# Nanobody substitutions against a bacterial nucleotidyltransferase domain protein

The target was a nucleotidyltransferase domain protein from bacteria.

Target sequence: MAEQISERLIEELKEVVTEFLRDYDVKVILFGSRARKDHHTGSDIDIGLIPYSVLDQSIITLLREKVEQLNIPYKVEIIDFSKTSKSFQKEALKEAVIWKD

Starting nanobody, numbered sequentially along its chain: QVQLVESGGGLVQAGGSLRLSCAASGRTLIYYDMGWFRQAPGKERDIVAAIYGIDDDLYYADSVKGRFTISRDNAKNTVYLQMNSLKPEDTAVYYCNAEDVVTDYVPGSGSWGQGTQVTVSS

Modelled complex:
Amino acid sequence: MAEQISERLIEELKEVVTEFLRDYDVKVILFGSRARKDHHTGSDIDIGLIPYSVLDQSIITLLREKVEQLNIPYKVEIIDFSKTSKSFQKEALKEAVIWKD
Amino acid sequence: QVQLVESGGGLVQAGGSLRLSCAASGRTLIYYDMGWFRQAPGKERDIVAAIYGIDDDLYYADSVKGRFTISRDNAKNTVYLQMNSLKPEDTAVYYCNAEDVVTDYVPGSGSWGQGTQVTVSS
Repeated sequence: MAEQISERLIEELKEVVTEFLRDYDVKVILFGSRARKDHHTGSDIDIGLIPYSVLDQSIITLLREKVEQLNIPYKVEIIDFSKTSKSFQKEALKEAVIWKD
Repeated sequence: QVQLVESGGGLVQAGGSLRLSCAASGRTLIYYDMGWFRQAPGKERDIVAAIYGIDDDLYYADSVKGRFTISRDNAKNTVYLQMNSLKPEDTAVYYCNAEDVVTDYVPGSGSWGQGTQVTVSS
């Protein structure tokens, strides 16, 4: 039951994020423990945004607000990859699941 | 998609130098592996040099080591190939290639430029 509910919430989150960003040249990935499938039920949900053109920070702020409205009972991290180190990016990409190409 | 345009080719005598440029538009090159390839008439397109987008690792074919240098200028969204001590055997059309490091590969799916001719006379 908890795993089935978690999968449904993750799919809803995926749909909201990918639809919100549909017109932006940004790839969206799931990474971290949920992408590796070594998470527990309460694990954070780590979402990566990989912008291929400039992505205004106000758009990311609005996305975070929309995600908060979903009332997901886990912490959802939305990470702008343009603001991360190369070593972080390399590790995250090894096991990432692509949500939006 | 990223669009790639090569420039800097031409006719040069053996021992001379050329600098090739590959200017990209449409997308930043940060998340791309970049390569220079060359194709002589009747031959297959061969890798010459590469720069890997995340790792900054460099690759050179044995035939060009010590003579060619690949580099990237992210501010200009451009990749370069500095070619020194040129030999007639370097005569070819030189192509720039970009492969997205995030997307699962489909072999042969990268973006290619139209090529620039390099001719080295003896």

Every structure and binding outcome here is a prediction drawn from a modeled interface, not a measurement.

## 1. Ile54Phe

The starting nanobody served as the first reference, the best design so far. Its Ile54, in the CDR2 loop, lay against the target's helical residues Lys90 and Leu93. Ile54Phe was expected to make little difference, and the reference stood.

The ring kept both contacts and reached target Gln89, while binder Gly53 gained a backbone hydrogen bond to target Lys86. These added contacts brought no evident benefit.

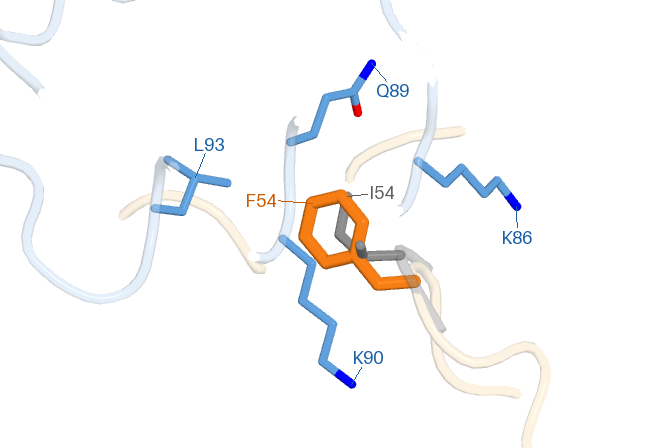
Ile54Phe beside target Lys86, Gln89, Lys90 and Leu93, with the old side chain gray, the new one orange and target residues blue. Dashes in these pictures mark polar contacts in a single prediction; a bond that most other predictions lack is treated as absent in the text.

## 2. Val102Phe

Val102Phe enlarged a CDR3 residue that sat against target Lys27, Ile50 and Leu93. This substitution was expected to hurt and was dropped.

Phenylalanine additionally reached target Phe81, but CDR2 contacts shifted, and binder Asp56 lost its salt bridge with target Lys86. The bulkier side chain may have nudged the nanobody out of position.

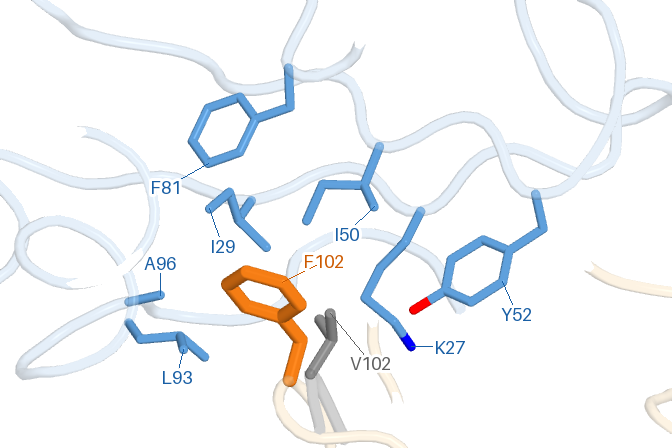
Val102Phe among target residues including Lys27, Ile50, Phe81 and Leu93.

## 3. Asp56Asn

In CDR2, Asp56 formed a salt bridge with target Lys86. Asp56Asn, which removed the charge while keeping a similar shape, was expected to hurt, so aspartate stayed.

Asparagine only grazed the lysine, and a new contact between binder Thr103 and target Asp101 did not compensate. The negative charge was probably what made this position useful.

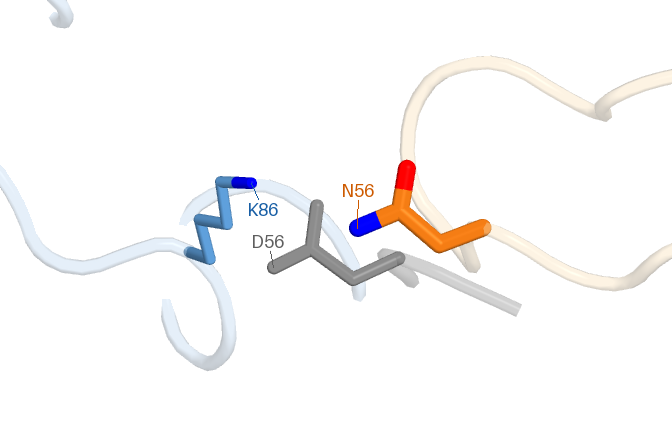
Asp56Asn beside target Lys86.

## 4. Val102Tyr and Thr103Arg

This mutant combined Val102Tyr and Thr103Arg in CDR3. The valine had rested on target Lys27, Ile50 and Leu93, while the threonine had brushed target Lys27, Ile98 and Asp101. Together they were expected to hurt, and neither was kept.

The mutant could not be placed reliably on the target, leaving its contacts unknown. A second setback with a ring at position 102 suggested limited room, though arginine could also have contributed.

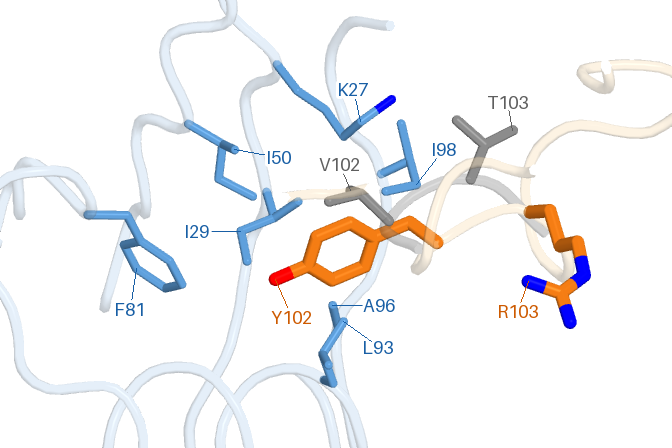
Val102Tyr and Thr103Arg with target residues including Lys27, Ile50, Leu93 and Ile98.

## 5. Tyr31Trp

Tyr31Trp widened a CDR1 aromatic side chain that leaned on target Ile50 and Tyr52. It was expected to help greatly, and this mutant became the reference.

Tryptophan kept those contacts, extended to target Phe81 and Gln89, and hydrogen-bonded to the backbone of target Pro51. Its indole offers both a broad nonpolar face and an NH donor, which probably suited this largely hydrophobic patch with an accessible backbone. Because the substitution came alone, the gain could be assigned to it.

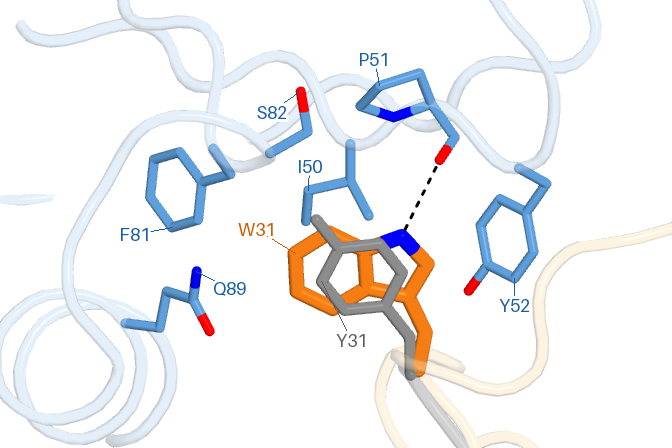
Tyr31Trp with target Ile50, Pro51, Tyr52, Phe81, Ser82 and Gln89.

## 6. Leu29Ile and Asp104Gly

Leu29Ile altered a CDR1 residue with no lasting target contact, and Asp104Gly removed a CDR3 side chain that skimmed target Ile98. The pair was expected to help, and both entered the reference.

Neither new residue engaged the target consistently. The only addition was binder framework Arg72 approaching the similarly charged target Lys86, so the contacts did not explain the gain.

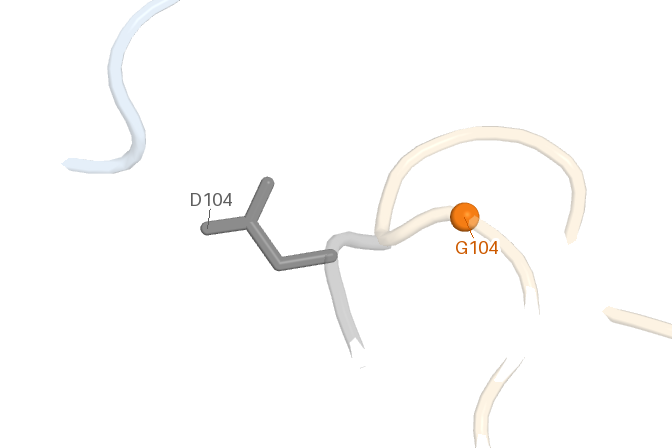
Asp104Gly, with the old binder laid onto the new pose and no target residue near enough to draw.

## 7. Asp55Val

Asp55 in CDR2 lay against target Lys90 and formed a salt bridge with it. Asp55Val was expected to neither help nor hurt, and was not adopted.

Valine made only glancing contact with target Lys86 and Lys90. This salt bridge therefore seemed more dispensable than the one made by neighboring Asp56.

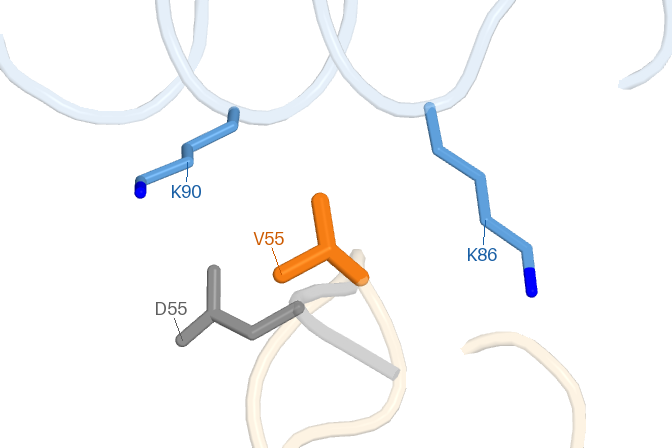
Asp55Val near target Lys86 and Lys90.

## 8. Ile54Leu and Glu99Val

Ile54Leu reshaped the CDR2 side chain that by now touched target Gln89, Lys90 and Leu93, while Glu99Val replaced a CDR3 residue with no regular target partner. These substitutions were expected to help, and both were carried forward.

Leucine contacted target Lys90 and Leu93, and Val99 still had no partner. Binder Val102 gained contact with target Ile98, while binder Asp55 lost its packing against Lys90 but kept the salt bridge. A better leucine fit or an indirect adjustment of CDR3 could have been responsible.

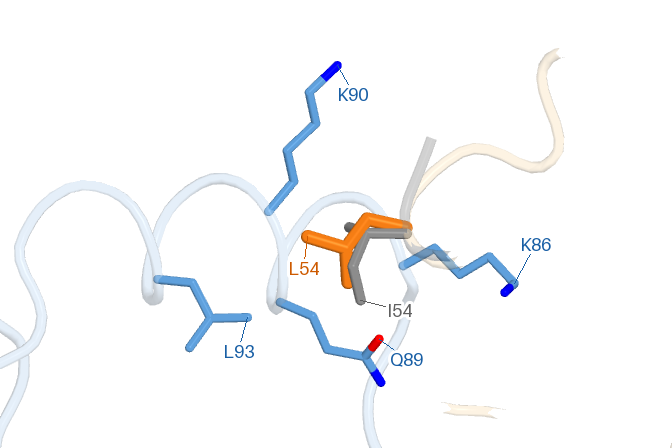
Ile54Leu beside target Lys86, Gln89, Lys90 and Leu93.

## 9. Leu58Thr

Leu58Thr put a smaller, polar residue at a CDR2 position lacking sustained target contact. Predicted binding was essentially unchanged, and leucine remained.

Threonine did not engage the target either, which probably explained the indifference.

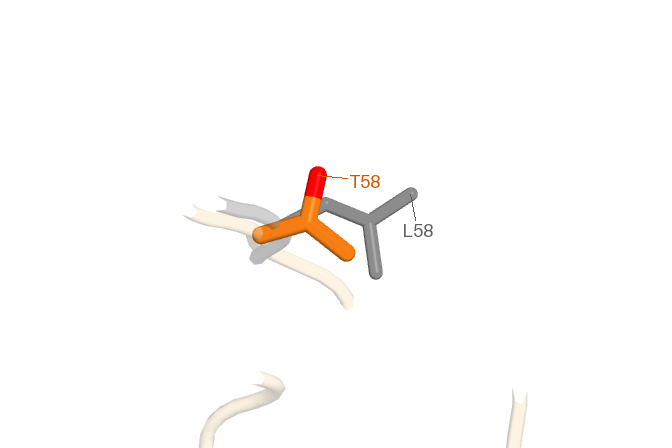
Leu58Thr, with no target residue close enough to draw.

## 10. Thr28Val and Trp31Ile

Thr28Val and Trp31Ile both changed CDR1. Thr28 had rested on target Tyr52, their backbones hydrogen-bonded. Trp31 had touched target Ile50, Pro51, Tyr52, Phe81, Ser82 and Gln89, with a hydrogen bond to the Pro51 backbone. The combination was expected to hurt badly and was discarded.

No dependable binding arrangement emerged. Isoleucine has neither the indole's breadth nor its donor, making the loss of tryptophan a likely cause, although Thr28Val was not tested separately.

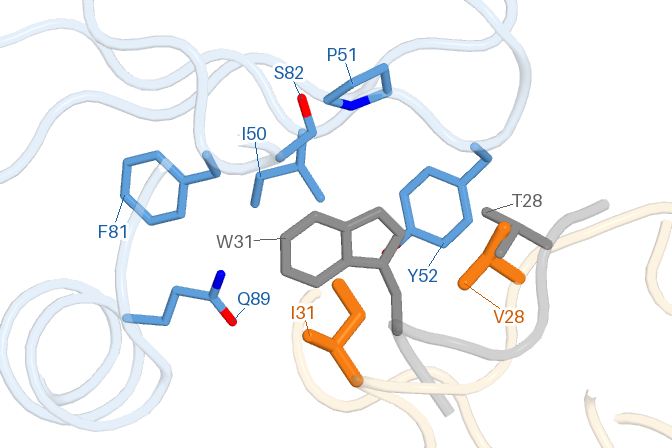
Trp31Ile and Thr28Val with target residues including Ile50, Pro51, Tyr52 and Phe81.

## 11. Tyr32Ile and Leu54Asp

Tyr32Ile removed a CDR1 ring that met target Tyr52, and Leu54Asp placed a charge where CDR2 touched target Lys90 and Leu93. The reference stayed, as the pair was expected to hurt severely.

The modeled complex was too uncertain to assign contacts. Losing aromatic packing, pressing a carboxylate against the target's nonpolar Leu93, or both might have been costly.

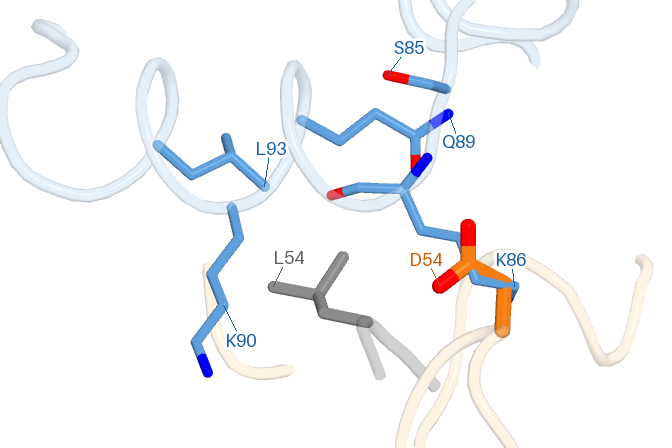
Leu54Asp, with the mutant laid onto the earlier design's pose, near target Lys86, Gln89, Lys90 and Leu93.

## 12. Arg27Leu and Asp100Ser

Arg27Leu in CDR1 and Asp100Ser in CDR3 each removed a charge. Binder Arg27 had formed a salt bridge with target Asp25 and touched target Tyr52, while lying near the like-charged target Lys27. Binder Asp100 had paired with that lysine and hydrogen-bonded to the same tyrosine. This mutant was expected to hurt binding greatly and was set aside.

Its placement on the target was unreliable. Neither replacement can form a salt bridge, a plausible reason for the loss, but their separate shares were unknown.

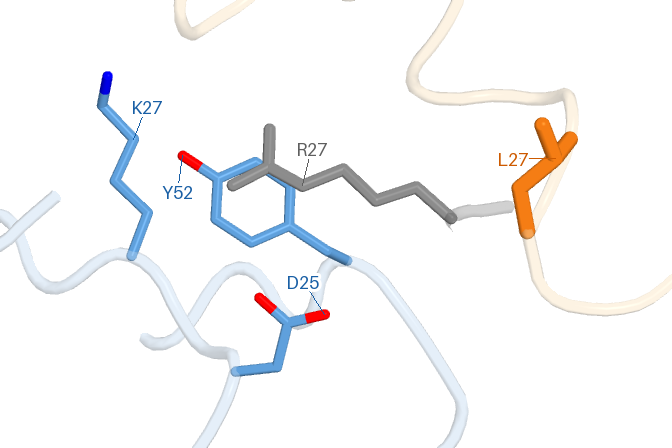
Arg27Leu with target Asp25, Lys27 and Tyr52.

## 13. Leu54Trp and Thr103Met

Leu54Trp enlarged the CDR2 contact with target Lys90 and Leu93, and Thr103Met lengthened a CDR3 residue that grazed target Lys27, Ile98 and Asp101. The two were expected to hurt and went no further.

Tryptophan added target Gln89 and methionine settled against Ile98. However, binder Asp55 lost its salt bridge and binder Val102 lost contact with Ile98. The larger residues may have gained contacts at their neighbors' expense.

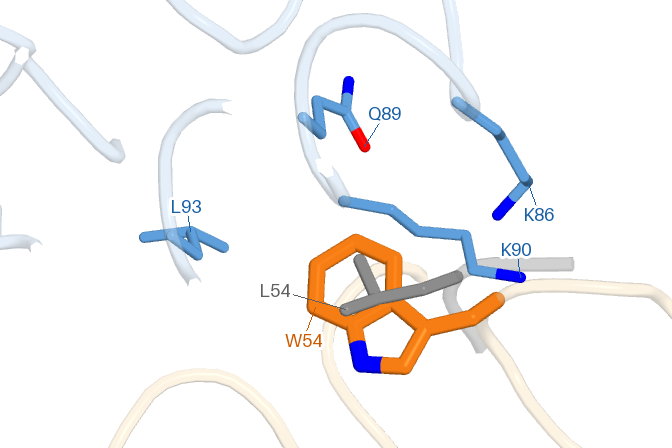
Leu54Trp beside target Lys86, Gln89, Lys90 and Leu93.

## 14. Arg27Ser and Leu54Phe

Arg27Ser shortened the binder residue that engaged target Asp25 and Tyr52, while Leu54Phe changed the one against target Lys90 and Leu93. Expected to hurt substantially, the pair was rejected.

Serine lost the salt bridge and scarcely reached Tyr52, whereas phenylalanine kept leucine's partners and added target Gln89. Phenylalanine had been tolerated in the first mutant, so suspicion fell on Arg27Ser, though that earlier comparison was with isoleucine in a different background.

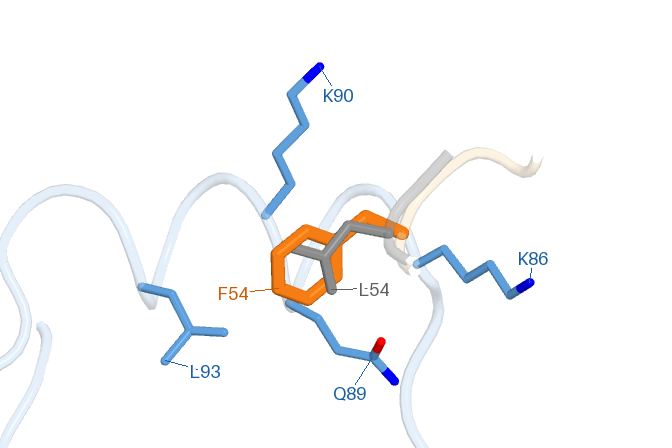
Leu54Phe beside target Lys86, Gln89, Lys90 and Leu93.

## 15. Arg27Phe and Gly53Ser

Arg27Phe replaced the binder's partner for target Asp25 and Tyr52. Gly53Ser added a side chain where the CDR2 backbone hydrogen-bonded to target Lys86. These substitutions were expected to hurt, leaving the reference unchanged.

Phenylalanine found no stable contact, and serine only brushed Lys86. Binder Thr28 also lost its backbone hydrogen bond, and binder Trp31 and Leu54 lost packing against target Pro51 and Leu93, respectively. Both loops appeared to have been disturbed.

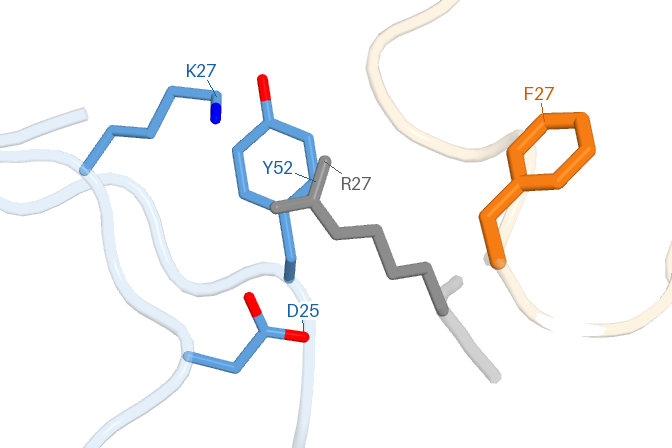
Arg27Phe with target Asp25, Lys27 and Tyr52.

## 16. Arg27Tyr and Tyr32Val

Arg27Tyr and Tyr32Val changed two CDR1 residues that touched target Tyr52, the arginine also pairing with target Asp25. The combination was expected to hurt sharply and was not retained.

No trustworthy complex was obtained. Losing the charge pair along with packing around the target tyrosine was a plausible explanation.

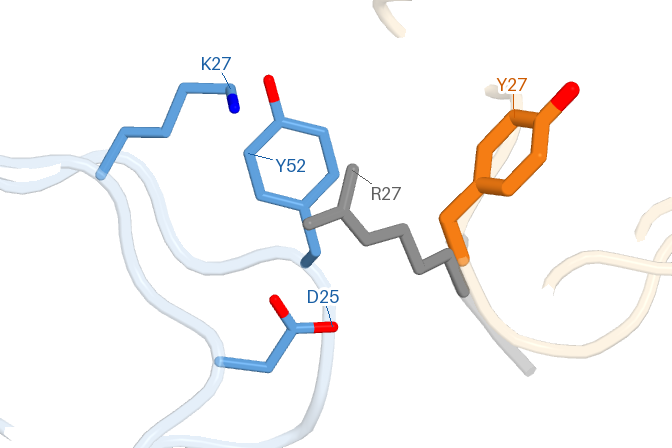
Arg27Tyr, with the mutant laid onto the earlier design's pose, near target Asp25, Lys27 and Tyr52.

## 17. Thr28Ile and Thr103Lys

Thr28Ile altered the CDR1 residue that lay against target Tyr52 and bonded to its backbone. Thr103Lys added positive charge where CDR3 lightly met target Lys27, Ile98 and Asp101. Together they were expected to hurt, and both threonines stayed.

Isoleucine preserved the Tyr52 interactions, while lysine merely skimmed Ile98 and binder Val102 lost its contact there. That same loss had accompanied Thr103Met, hinting that long side chains at position 103 unsettled CDR3, although none was tested alone.

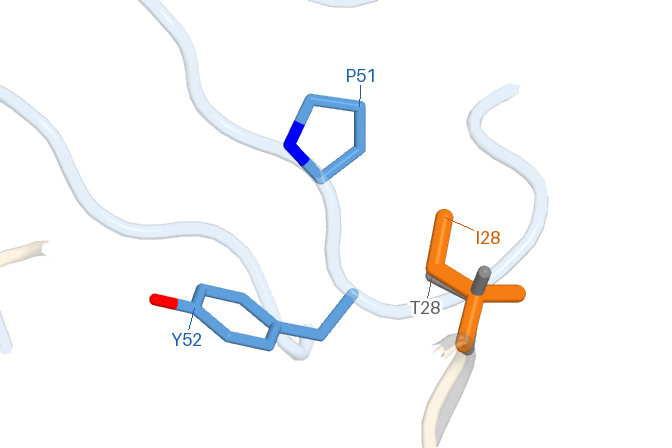
Thr28Ile beside target Pro51 and Tyr52.

## The final design and what the target wants

The best design was the eighth mutant, carrying Leu29Ile, Tyr31Trp, Ile54Leu, Glu99Val and Asp104Gly. It was predicted to bind far better than the starting nanobody, with a confidently modeled interface.

Final sequence: QVQLVESGGGLVQAGGSLRLSCAASGRTIIWYDMGWFRQAPGKERDIVAAIYGLDDDLYYADSVKGRFTISRDNAKNTVYLQMNSLKPEDTAVYYCNAVDVVTGYVPGSGSWGQGTQVTVSS

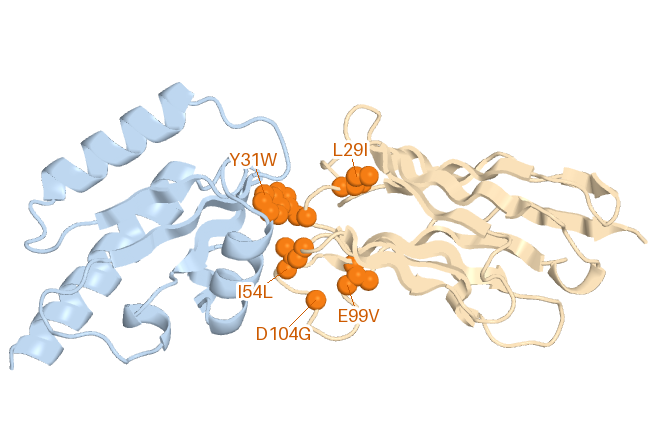
The final complex, with the target pale blue, the binder pale orange and side chains that differ from the start as orange spheres.

Above all, the predictions favored tryptophan at binder position 31, covering the target patch around Ile50 and Phe81 and hydrogen-bonding to the Pro51 backbone. Binder Arg27, Thr28, Tyr32 and Asp100 gathered around the adjacent target Tyr52.

They also favored complementary charges: binder Asp56 with target Lys86 and, on evidence from double mutants only, binder Arg27 with target Asp25 and binder Asp100 with target Lys27. Moderate aliphatic side chains suited binder positions 54 and 102, with leucine against the target helix and valine against its strand residues. Binder positions 55 and 58 each tolerated the one replacement tried.

The predictions argued against aromatic rings at binder position 102 and against neutralizing Asp56. Less certainly, because these changes came in pairs, they disfavored replacing Arg27 or Tyr32, putting aspartate or tryptophan at position 54, and lengthening Thr103.